Computational Optimization of a Minibinder Against Acetoacetate Decarboxylase

The target is acetoacetate decarboxylase from Actinomycetes, an enzyme that converts acetoacetate to acetone and carbon dioxide; the chain shown may be one domain of it. Both structures and binding outcomes here are computed, and none has been tested by experiment.

Target sequence: MKQNYDVKNFFTYLGYPSGDRPYWCEDLRSLSVYCRGDVANLEALLEPTPFELADDRFVVQIADFGNATPGAFYDSGVVIPVRYKDHVGVNYYFEYEDQPWSVAFGREVWGYPKHYGEIELTDGESGVSGTVRRAGKLIFGISMTPAAGHSNESWADMTMYPHLQVHALPQANGPGFTTFEIVSRDTSKDFTLKRKSFGPADVELGSGLSVNGVELKVVEVLGGEYSVGDYACTVENGISTVIDDLLAGPGEARPL

The site combines strand residues (Tyr23, Trp24, Glu26, Ala232, Cys233, Thr234) with loop residues (Asp20, Arg21, Pro22, Asn67, Ala68, Thr69, Val235, Glu236). It offers an exposed aromatic ring, a proline, both charges and free backbone polar groups. The binder is a 63-residue minibinder.

Starting binder sequence: GTVQQYFNKMLKYYKGYDIDEEKAMKELKKVAKENGSEDDEITFKQVSKIVNKLFDDGSIKLK

Predicted complex (target, then binder):
Amino acid sequence: MKQNYDVKNFFTYLGYPSGDRPYWCEDLRSLSVYCRGDVANLEALLEPTPFELADDRFVVQIADFGNATPGAFYDSGVVIPVRYKDHVGVNYYFEYEDQPWSVAFGREVWGYPKHYGEIELTDGESGVSGTVRRAGKLIFGISMTPAAGHSNESWADMTMYPHLQVHALPQANGPGFTTFEIVSRDTSKDFTLKRKSFGPADVELGSGLSVNGVELKVVEVLGGEYSVGDYACTVENGISTVIDDLLAGPGEARPL
Amino acid sequence: GTVQQYFNKMLKYYKGYDIDEEKAMKELKKVAKENGSEDDEITFKQVSKIVNKLFDDGSIKLK
């Protein structure tokens, strides 16, 4: 081993920021389409997780972090309200990002189930729309036409924070995990809203939104919400808390 | 935005860090001058590059 090895420089070698840097974004654009799902369908999707369903509504969203430090990316996903013991929040159940570094970072540091996707979000005269694709195939698309007289009445009572995730790191020397823990993260506190609109919305589901042969179903589109604001994740806001450790012992394999 | 606005955001978001404030302000003003701005205007993209440089060289570090 080199005598002058500095583990802090290893993040530079990996090509993504260390977990100790604040993340801040100017003009974060977010399109969220609120949906009602089928309870049995949502419960079946959650079956391989330790989470219980907490609400029959869910969110399909695309977020543009294109003006951010330490790096820019697009985020997207399907966000399901869940319960874990006495904790109620949301689980990012399907998630896609457009940068290899942001996918790796989010999986390794925060426990988000991130995958690569080609992501677009367009704010035009006729409305806001976006798509998530992989290898040219649609995973999902969402759109909203801003309209006066629309509100968040149908989803204002949803619990949207904290984020409840499974932070799981596979071991290198066989089946099993070196880390398998429930984490809680609240990203809401350092957000400054600049503008927001509501309106009729639409969701198009493509391929890839399934687990173990169970495909996500949309029963009803409740409406859309489009916001622009400034966001920060600092040591005081938006870092994770470990709320439970599900590993039987250090380095032991868990049944898959 | 302005150099002063982004400098103030840096101090807010890096609360709990050791920051070389003189160097940070110097780098921000240098870029604003290179933009030719009378009002010390700088883009967030330019600020992001400066922040990443300062963190990478140890001018900003967790304390």

In the starting model, the binder's helix 1 places Tyr6, Lys9 and Tyr13 around target Trp24, and Tyr14 on target Pro22. Helix 3 sets Phe44 against target Trp24, Glu26, Asn67 and Ala68, while Ser48 and Asn52 hydrogen-bond to target Thr69 and Asp56 forms a salt bridge with target Arg21. This design is the first baseline.

The first round combines F44W and N52Q, both on helix 3. Phe44 fills the area around target Trp24, and Asn52 hydrogen-bonds to target Thr69 and rests on Pro70. The modelled interface deteriorates greatly, and the baseline stays. The model gives no reliable placement for either new side chain. Both are larger than the originals, so crowding is a possible cause, but the two effects cannot be separated.

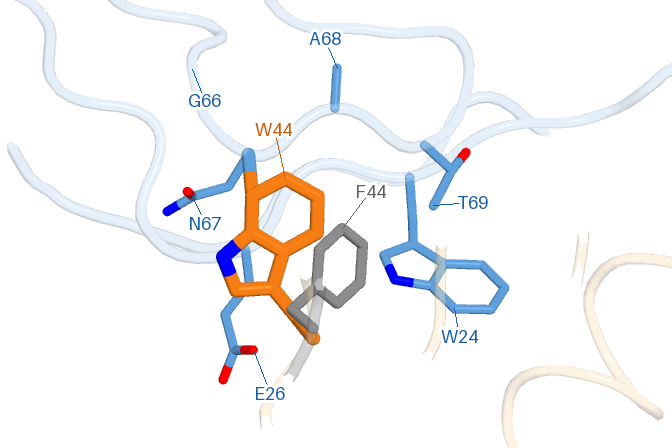
Close-up of F44W near target Trp24, Glu26, Asn67 and Ala68, with the old side chain gray, the new one orange and the target blue. Each close-up shows one of several predicted models, with close polar atoms joined by dashes; the discussion ignores those that don't recur across predictions.

The next round makes three changes: Y14K, V51L and N52S. Tyr14 covers target Pro22, Val51 makes only slight contact with target Trp24 and Thr69, and Asn52 has the role described above. The predicted interface deteriorates, and the baseline is kept. No dependable new contacts can be read. Lysine lacks the aromatic face that tyrosine offers proline, which may contribute, though the round does not isolate it.

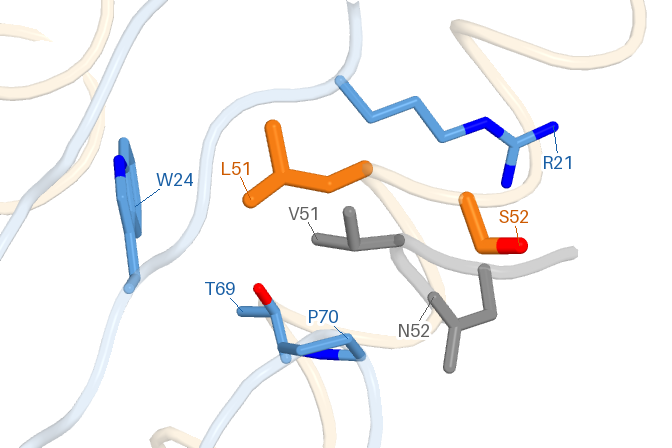
Close-up of N52S and V51L near target Arg21, Trp24, Thr69 and Pro70.

V47A is then tried alone. Val47, on helix 3, lies against target Trp24. The modelled interface is essentially unchanged, so the baseline stands. Ala47 makes no lasting contact with the target, which suggests that valine's small nonpolar contribution here is dispensable.

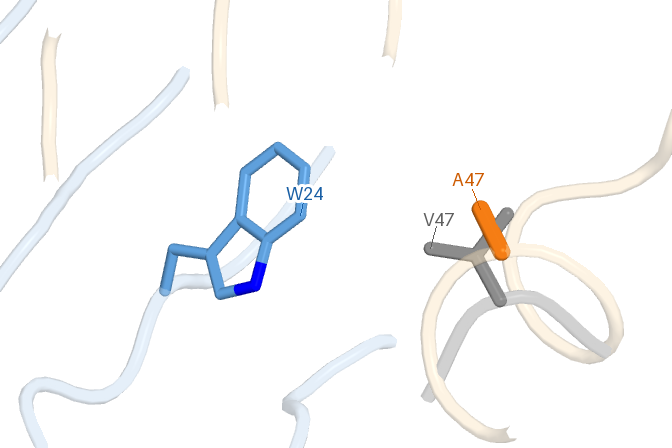
Close-up of V47A beside target Trp24.

Another single change, Y14N, replaces the helix 1 tyrosine that lies on target Pro22. The computed interface deteriorates, and the change is dropped. Asn14 has no trustworthy modelled position. The likely reason is the loss of a large aromatic surface in favor of a small polar group.

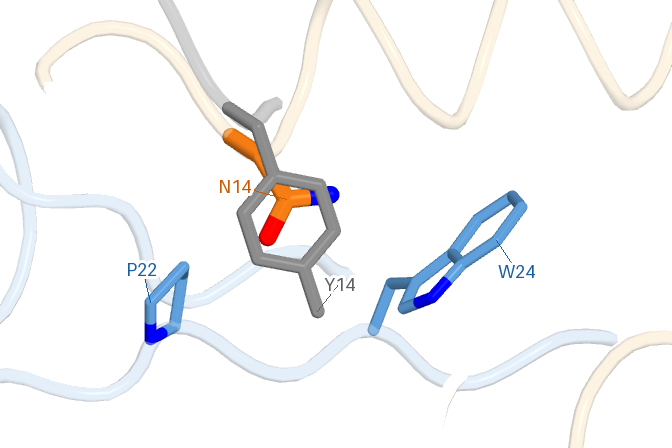
Close-up of Y14N near target Pro22 and Trp24.

The following round joins F44L, K45E and N52Y. Phe44 and Asn52 make the contacts already described, whereas Lys45 has no stable contact with the target. The modelled interface deteriorates greatly, leaving the baseline in place. None of the three new residues is placed with confidence. Leucine does lack phenylalanine's aromatic ring, but the blame cannot be divided among the changes.

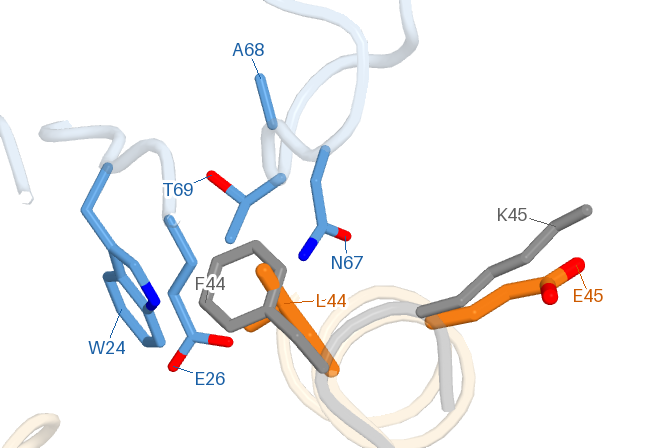
Close-up of F44L and K45E near target Trp24, Glu26, Asn67, Ala68 and Thr69.

Y17T changes the tyrosine that follows helix 1. Tyr17 hydrogen-bonds to the backbone of target Asp20 and lies on target Pro22 and Val235. The predicted interface improves, and Thr17 enters the baseline. Threonine itself only grazes Pro22 and Val235. Elsewhere, binder Tyr14 now reaches target Trp24 and binder Phe55 reaches target Pro22, but Lys9 also comes near the like-charged target Lys194. These contacts do not clearly explain the gain.

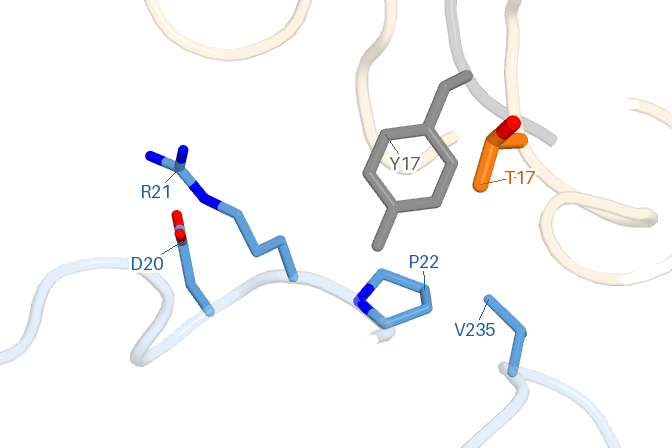
Close-up of Y17T near target Asp20, Arg21, Pro22 and Val235.

N52S returns, this time alone and on the new baseline, where Asn52 hydrogen-bonds to the backbone of target Thr69. The modelled interface deteriorates, and asparagine is retained. Ser52 keeps no lasting contact with the target. Its shorter side chain probably fails to replace the lost hydrogen bond.

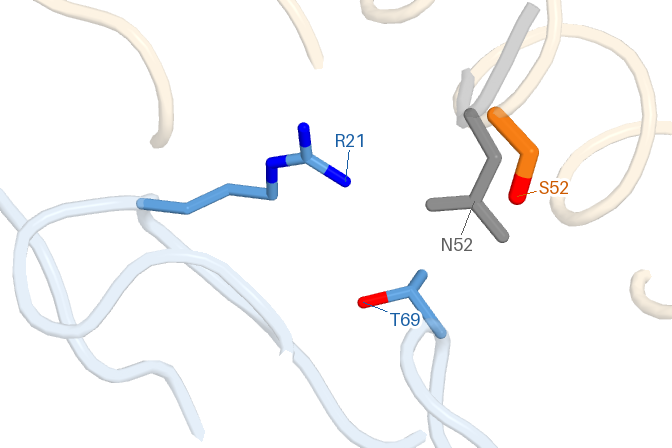
Close-up of N52S near target Arg21 and Thr69.

Three changes come next: Y13V, T17Y and F55Y. Tyr13 covers target Trp24 and Ala232, Thr17 has only marginal contact, and Phe55 lies on target Arg21 and Pro22. The computed interface improves, and all three changes join the baseline. Val13 now touches target Pro22, Tyr23 and Trp24; Tyr17 regains its hydrogen bond to the backbone of Asp20; Tyr55 stays on Arg21. Asn52 also gains a hydrogen bond to Arg21, while Lys9 loses its salt bridges with target Glu26 and Asp230 along with its closeness to Lys194. The added polar contacts may help, but no single change can take the credit.

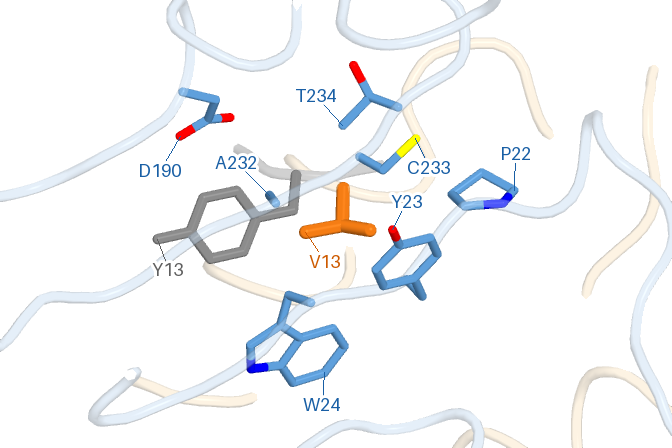
Close-up of Y13V near target Pro22, Tyr23, Trp24 and Ala232.

The next pair is S48A and L62K. Ser48 touches target Thr69 and hydrogen-bonds to its backbone, and Leu62, near the binder's end, just reaches target Asp20. The predicted interface improves again, and both changes are carried forward. Ala48 still lies against Thr69 without the hydrogen bond, and Lys62 forms a salt bridge with Asp20. That pairing of opposite charges is a plausible source of the gain, although neither change was tested alone.

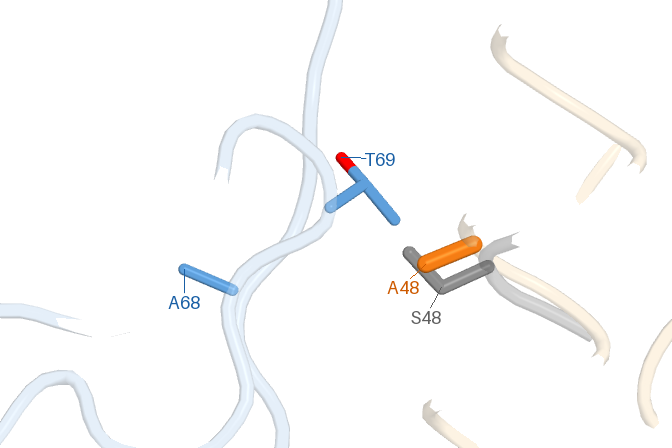
Close-up of S48A near target Ala68 and Thr69.

K15N, F44M and Y55H are made together. Lys15 lightly touches target Val235 and Glu236; Phe44 contacts target Trp24, Glu26, Asn67, Ala68 and now Thr69; Tyr55 lies on target Arg21. The modelled interface deteriorates, and the baseline holds. Met44 loses Ala68 and Thr69, and His55 gains a hydrogen bond to Arg21, but Asp56 loses its salt bridge with that same arginine. The loss of this charge pairing may matter, though its cause is not isolated.

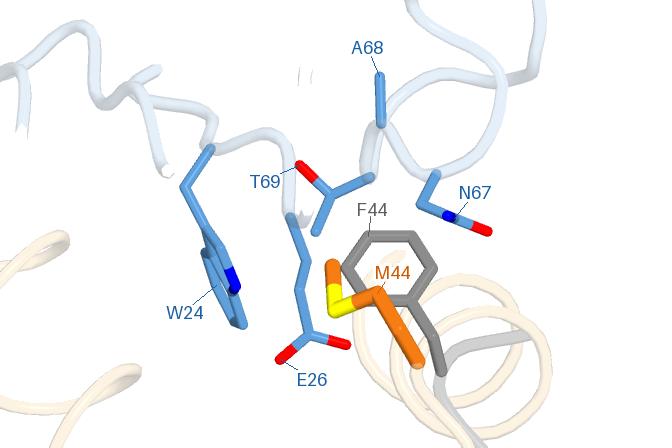
Close-up of F44M near target Trp24, Glu26, Asn67, Ala68 and Thr69.

N52Q is now tried by itself. Asn52 hydrogen-bonds to target Arg21 and to the backbone of target Thr69. The predicted interface deteriorates greatly, so asparagine remains. Gln52 keeps the Thr69 bond but loses the one to Arg21, and binder Asp56 loses its salt bridge there too. The longer side chain seems unable to serve both partners.

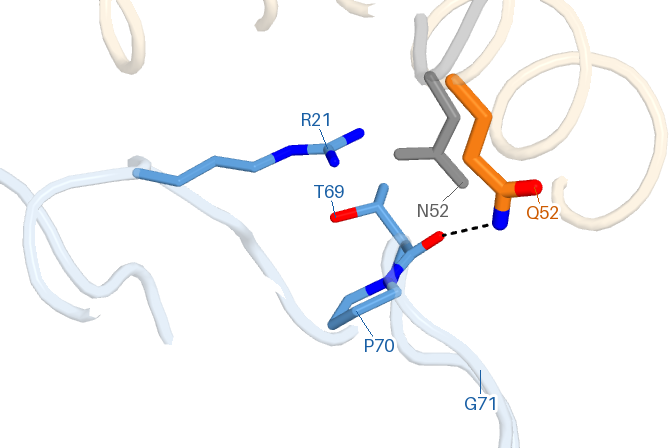
Close-up of N52Q near target Arg21, Thr69 and Pro70.

Another trio follows: K9G, Y55H and K62R. Lys9 lies along target Trp24, Tyr55 on target Arg21, and Lys62 pairs with target Asp20. The modelled interface deteriorates greatly, and the baseline is unchanged. Gly9 hardly contacts Trp24, and Arg62 shifts to target Val235, giving up its charge partner. Both losses are plausible contributors; His55 still lies on Arg21.

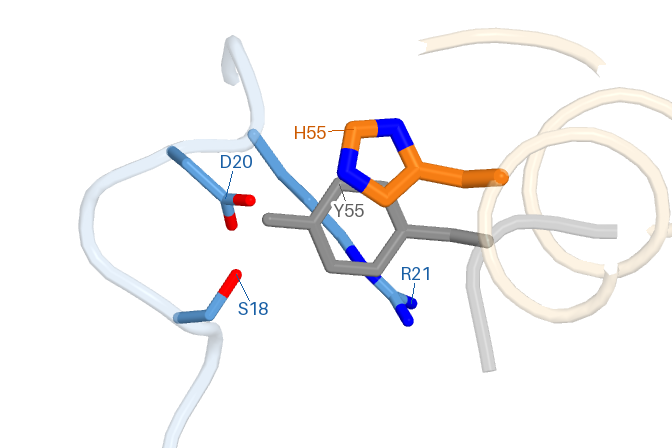
Close-up of Y55H near target Ser18, Asp20 and Arg21.

Y6N, K9W and F44N alter the surroundings of target Trp24 together. Tyr6 contacts and hydrogen-bonds to target Glu26, while Lys9 and Phe44 both touch Trp24. The computed interface deteriorates greatly, and none of the changes is kept. Trp9 does gain contacts with Trp24, Glu26 and Asp230, but Asn44 leaves Trp24 for Asn67 and Thr69, and Tyr17 loses its contacts with target Asp20 and Pro22. Replacing a nonpolar ring with a polar side chain at position 44 is a likely part of the problem.

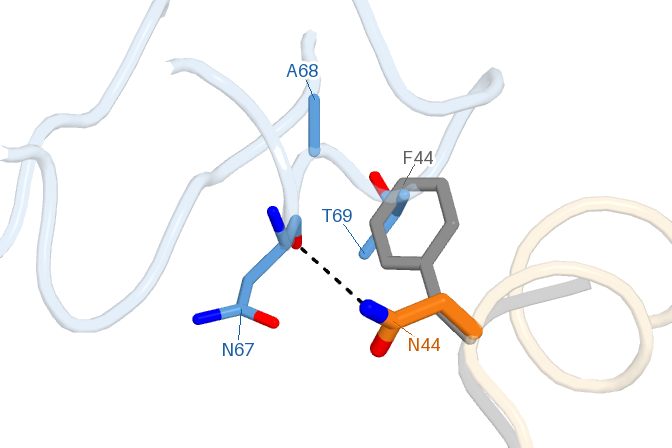
Close-up of F44N near target Asn67, Ala68 and Thr69, with the old binder laid onto the new pose.

V13F and F44T are paired next. Val13 touches target Pro22, Tyr23 and Trp24, and Phe44 keeps its broad contact around Trp24. The predicted interface deteriorates greatly, and the baseline survives. Neither new residue has a reliable position. One becomes much bulkier and the other much smaller, so a poorer fit is possible, but the effects are inseparable.

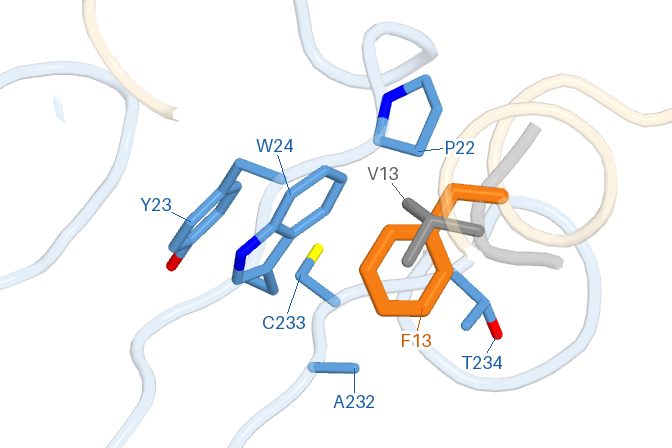
Close-up of V13F near target Pro22, Tyr23, Trp24 and Ala232.

Y17Q is a single change at the residue that hydrogen-bonds to the backbone of target Asp20 and lies on target Pro22. The modelled interface deteriorates greatly, and tyrosine stays. Gln17 touches only target Val235, so both earlier contacts vanish. Glutamine's lack of an aromatic ring probably matters, yet Thr17 was favored in an earlier baseline, so the effect appears to depend on context.

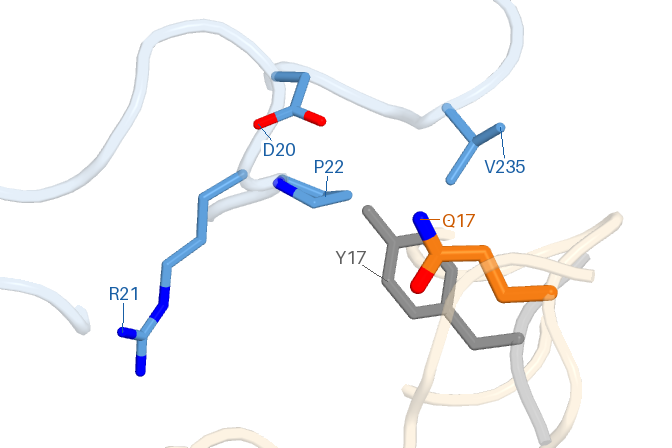
Close-up of Y17Q near target Asp20, Arg21, Pro22 and Val235.

K9R and N52G are combined. Lys9 lies on target Trp24, and Asn52 bonds to target Arg21 and the backbone of Thr69. The computed interface deteriorates greatly, and the baseline is retained. Arg9 still covers Trp24, whereas Gly52 only brushes Arg21. Glycine has no side chain to make the lost hydrogen bonds, which is the more visible deficit.

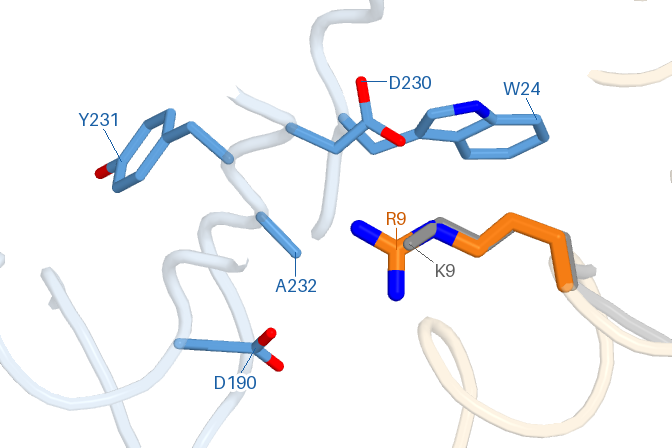
Close-up of K9R near target Trp24, Asp190, Asp230 and Ala232.

N52H tests the same helix 3 position alone. The predicted interface deteriorates greatly, and asparagine is kept once more. His52 holds the bond to the backbone of target Thr69 and touches Pro70, but loses Arg21; binder Tyr17 also loses its bond to Asp20. Histidine's bulkier ring may not fit this shared polar spot.

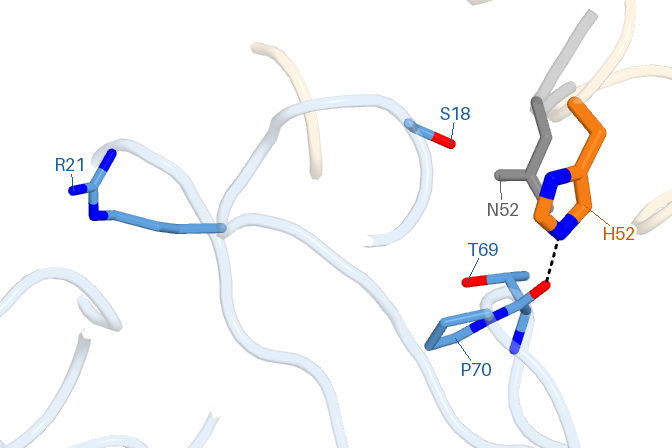
Close-up of N52H near target Arg21, Thr69 and Pro70.

A48L and D56E are made together. Ala48 lies against target Thr69, and Asp56 forms a salt bridge with target Arg21. The modelled interface deteriorates greatly, and both changes are rejected. Leu48 reaches more of the target, touching Asn67, Ala68 and Thr69, but Glu56 has no lasting contact and Phe44 loses Ala68. The lost salt bridge is a likely factor, with crowding by leucine also possible.

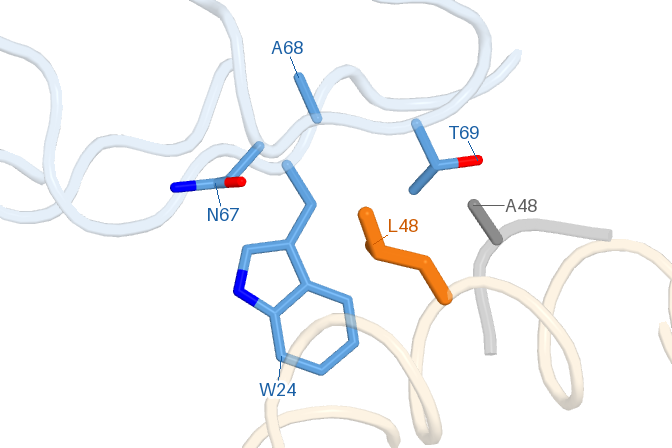
Close-up of A48L near target Trp24, Asn67, Ala68 and Thr69.

The best design is therefore the baseline set by S48A and L62K. It differs from the start by Y13V, S48A, F55Y and L62K, and its predicted interface is far better, with a confident modelled pose.

Final binder sequence: GTVQQYFNKMLKVYKGYDIDEEKAMKELKKVAKENGSEDDEITFKQVAKIVNKLYDDGSIKKK

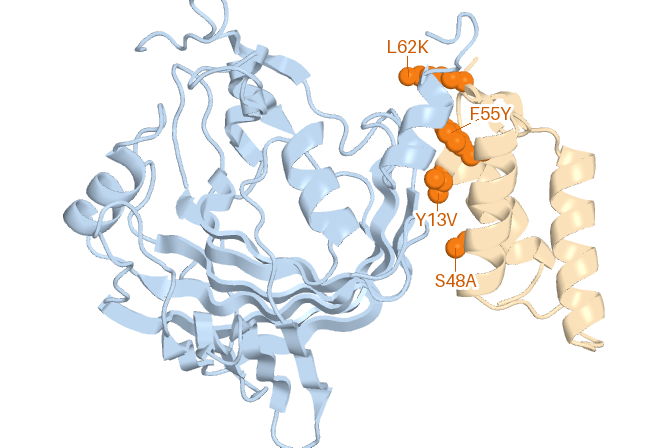
The whole final complex, with the target pale blue, the binder pale orange and the side chains that differ from the start as orange spheres.

The predictions favor a binder that covers target Trp24 and Pro22 while meeting the polar groups around them. Position 52 gives the clearest lesson: asparagine is preferred, and serine, glutamine and histidine each fare worse alone. Position 14 favors tyrosine over asparagine on Pro22. Position 44 appears to need phenylalanine, since every round replacing it fares worse, though always alongside other changes. Position 17 favors tyrosine over glutamine in the final setting, despite threonine's earlier success. Small nonpolar residues at 13 and 48 suit the final design, while Val47 can be trimmed to alanine at little predicted cost. At the edge, Lys62 facing Asp20 and Asp56 facing Arg21 offer matched charges worth keeping, although neither is tested in isolation. The changes to avoid are those that strip the aromatic cover, disturb Asn52 or break these charge pairs; new contacts elsewhere do not reliably compensate.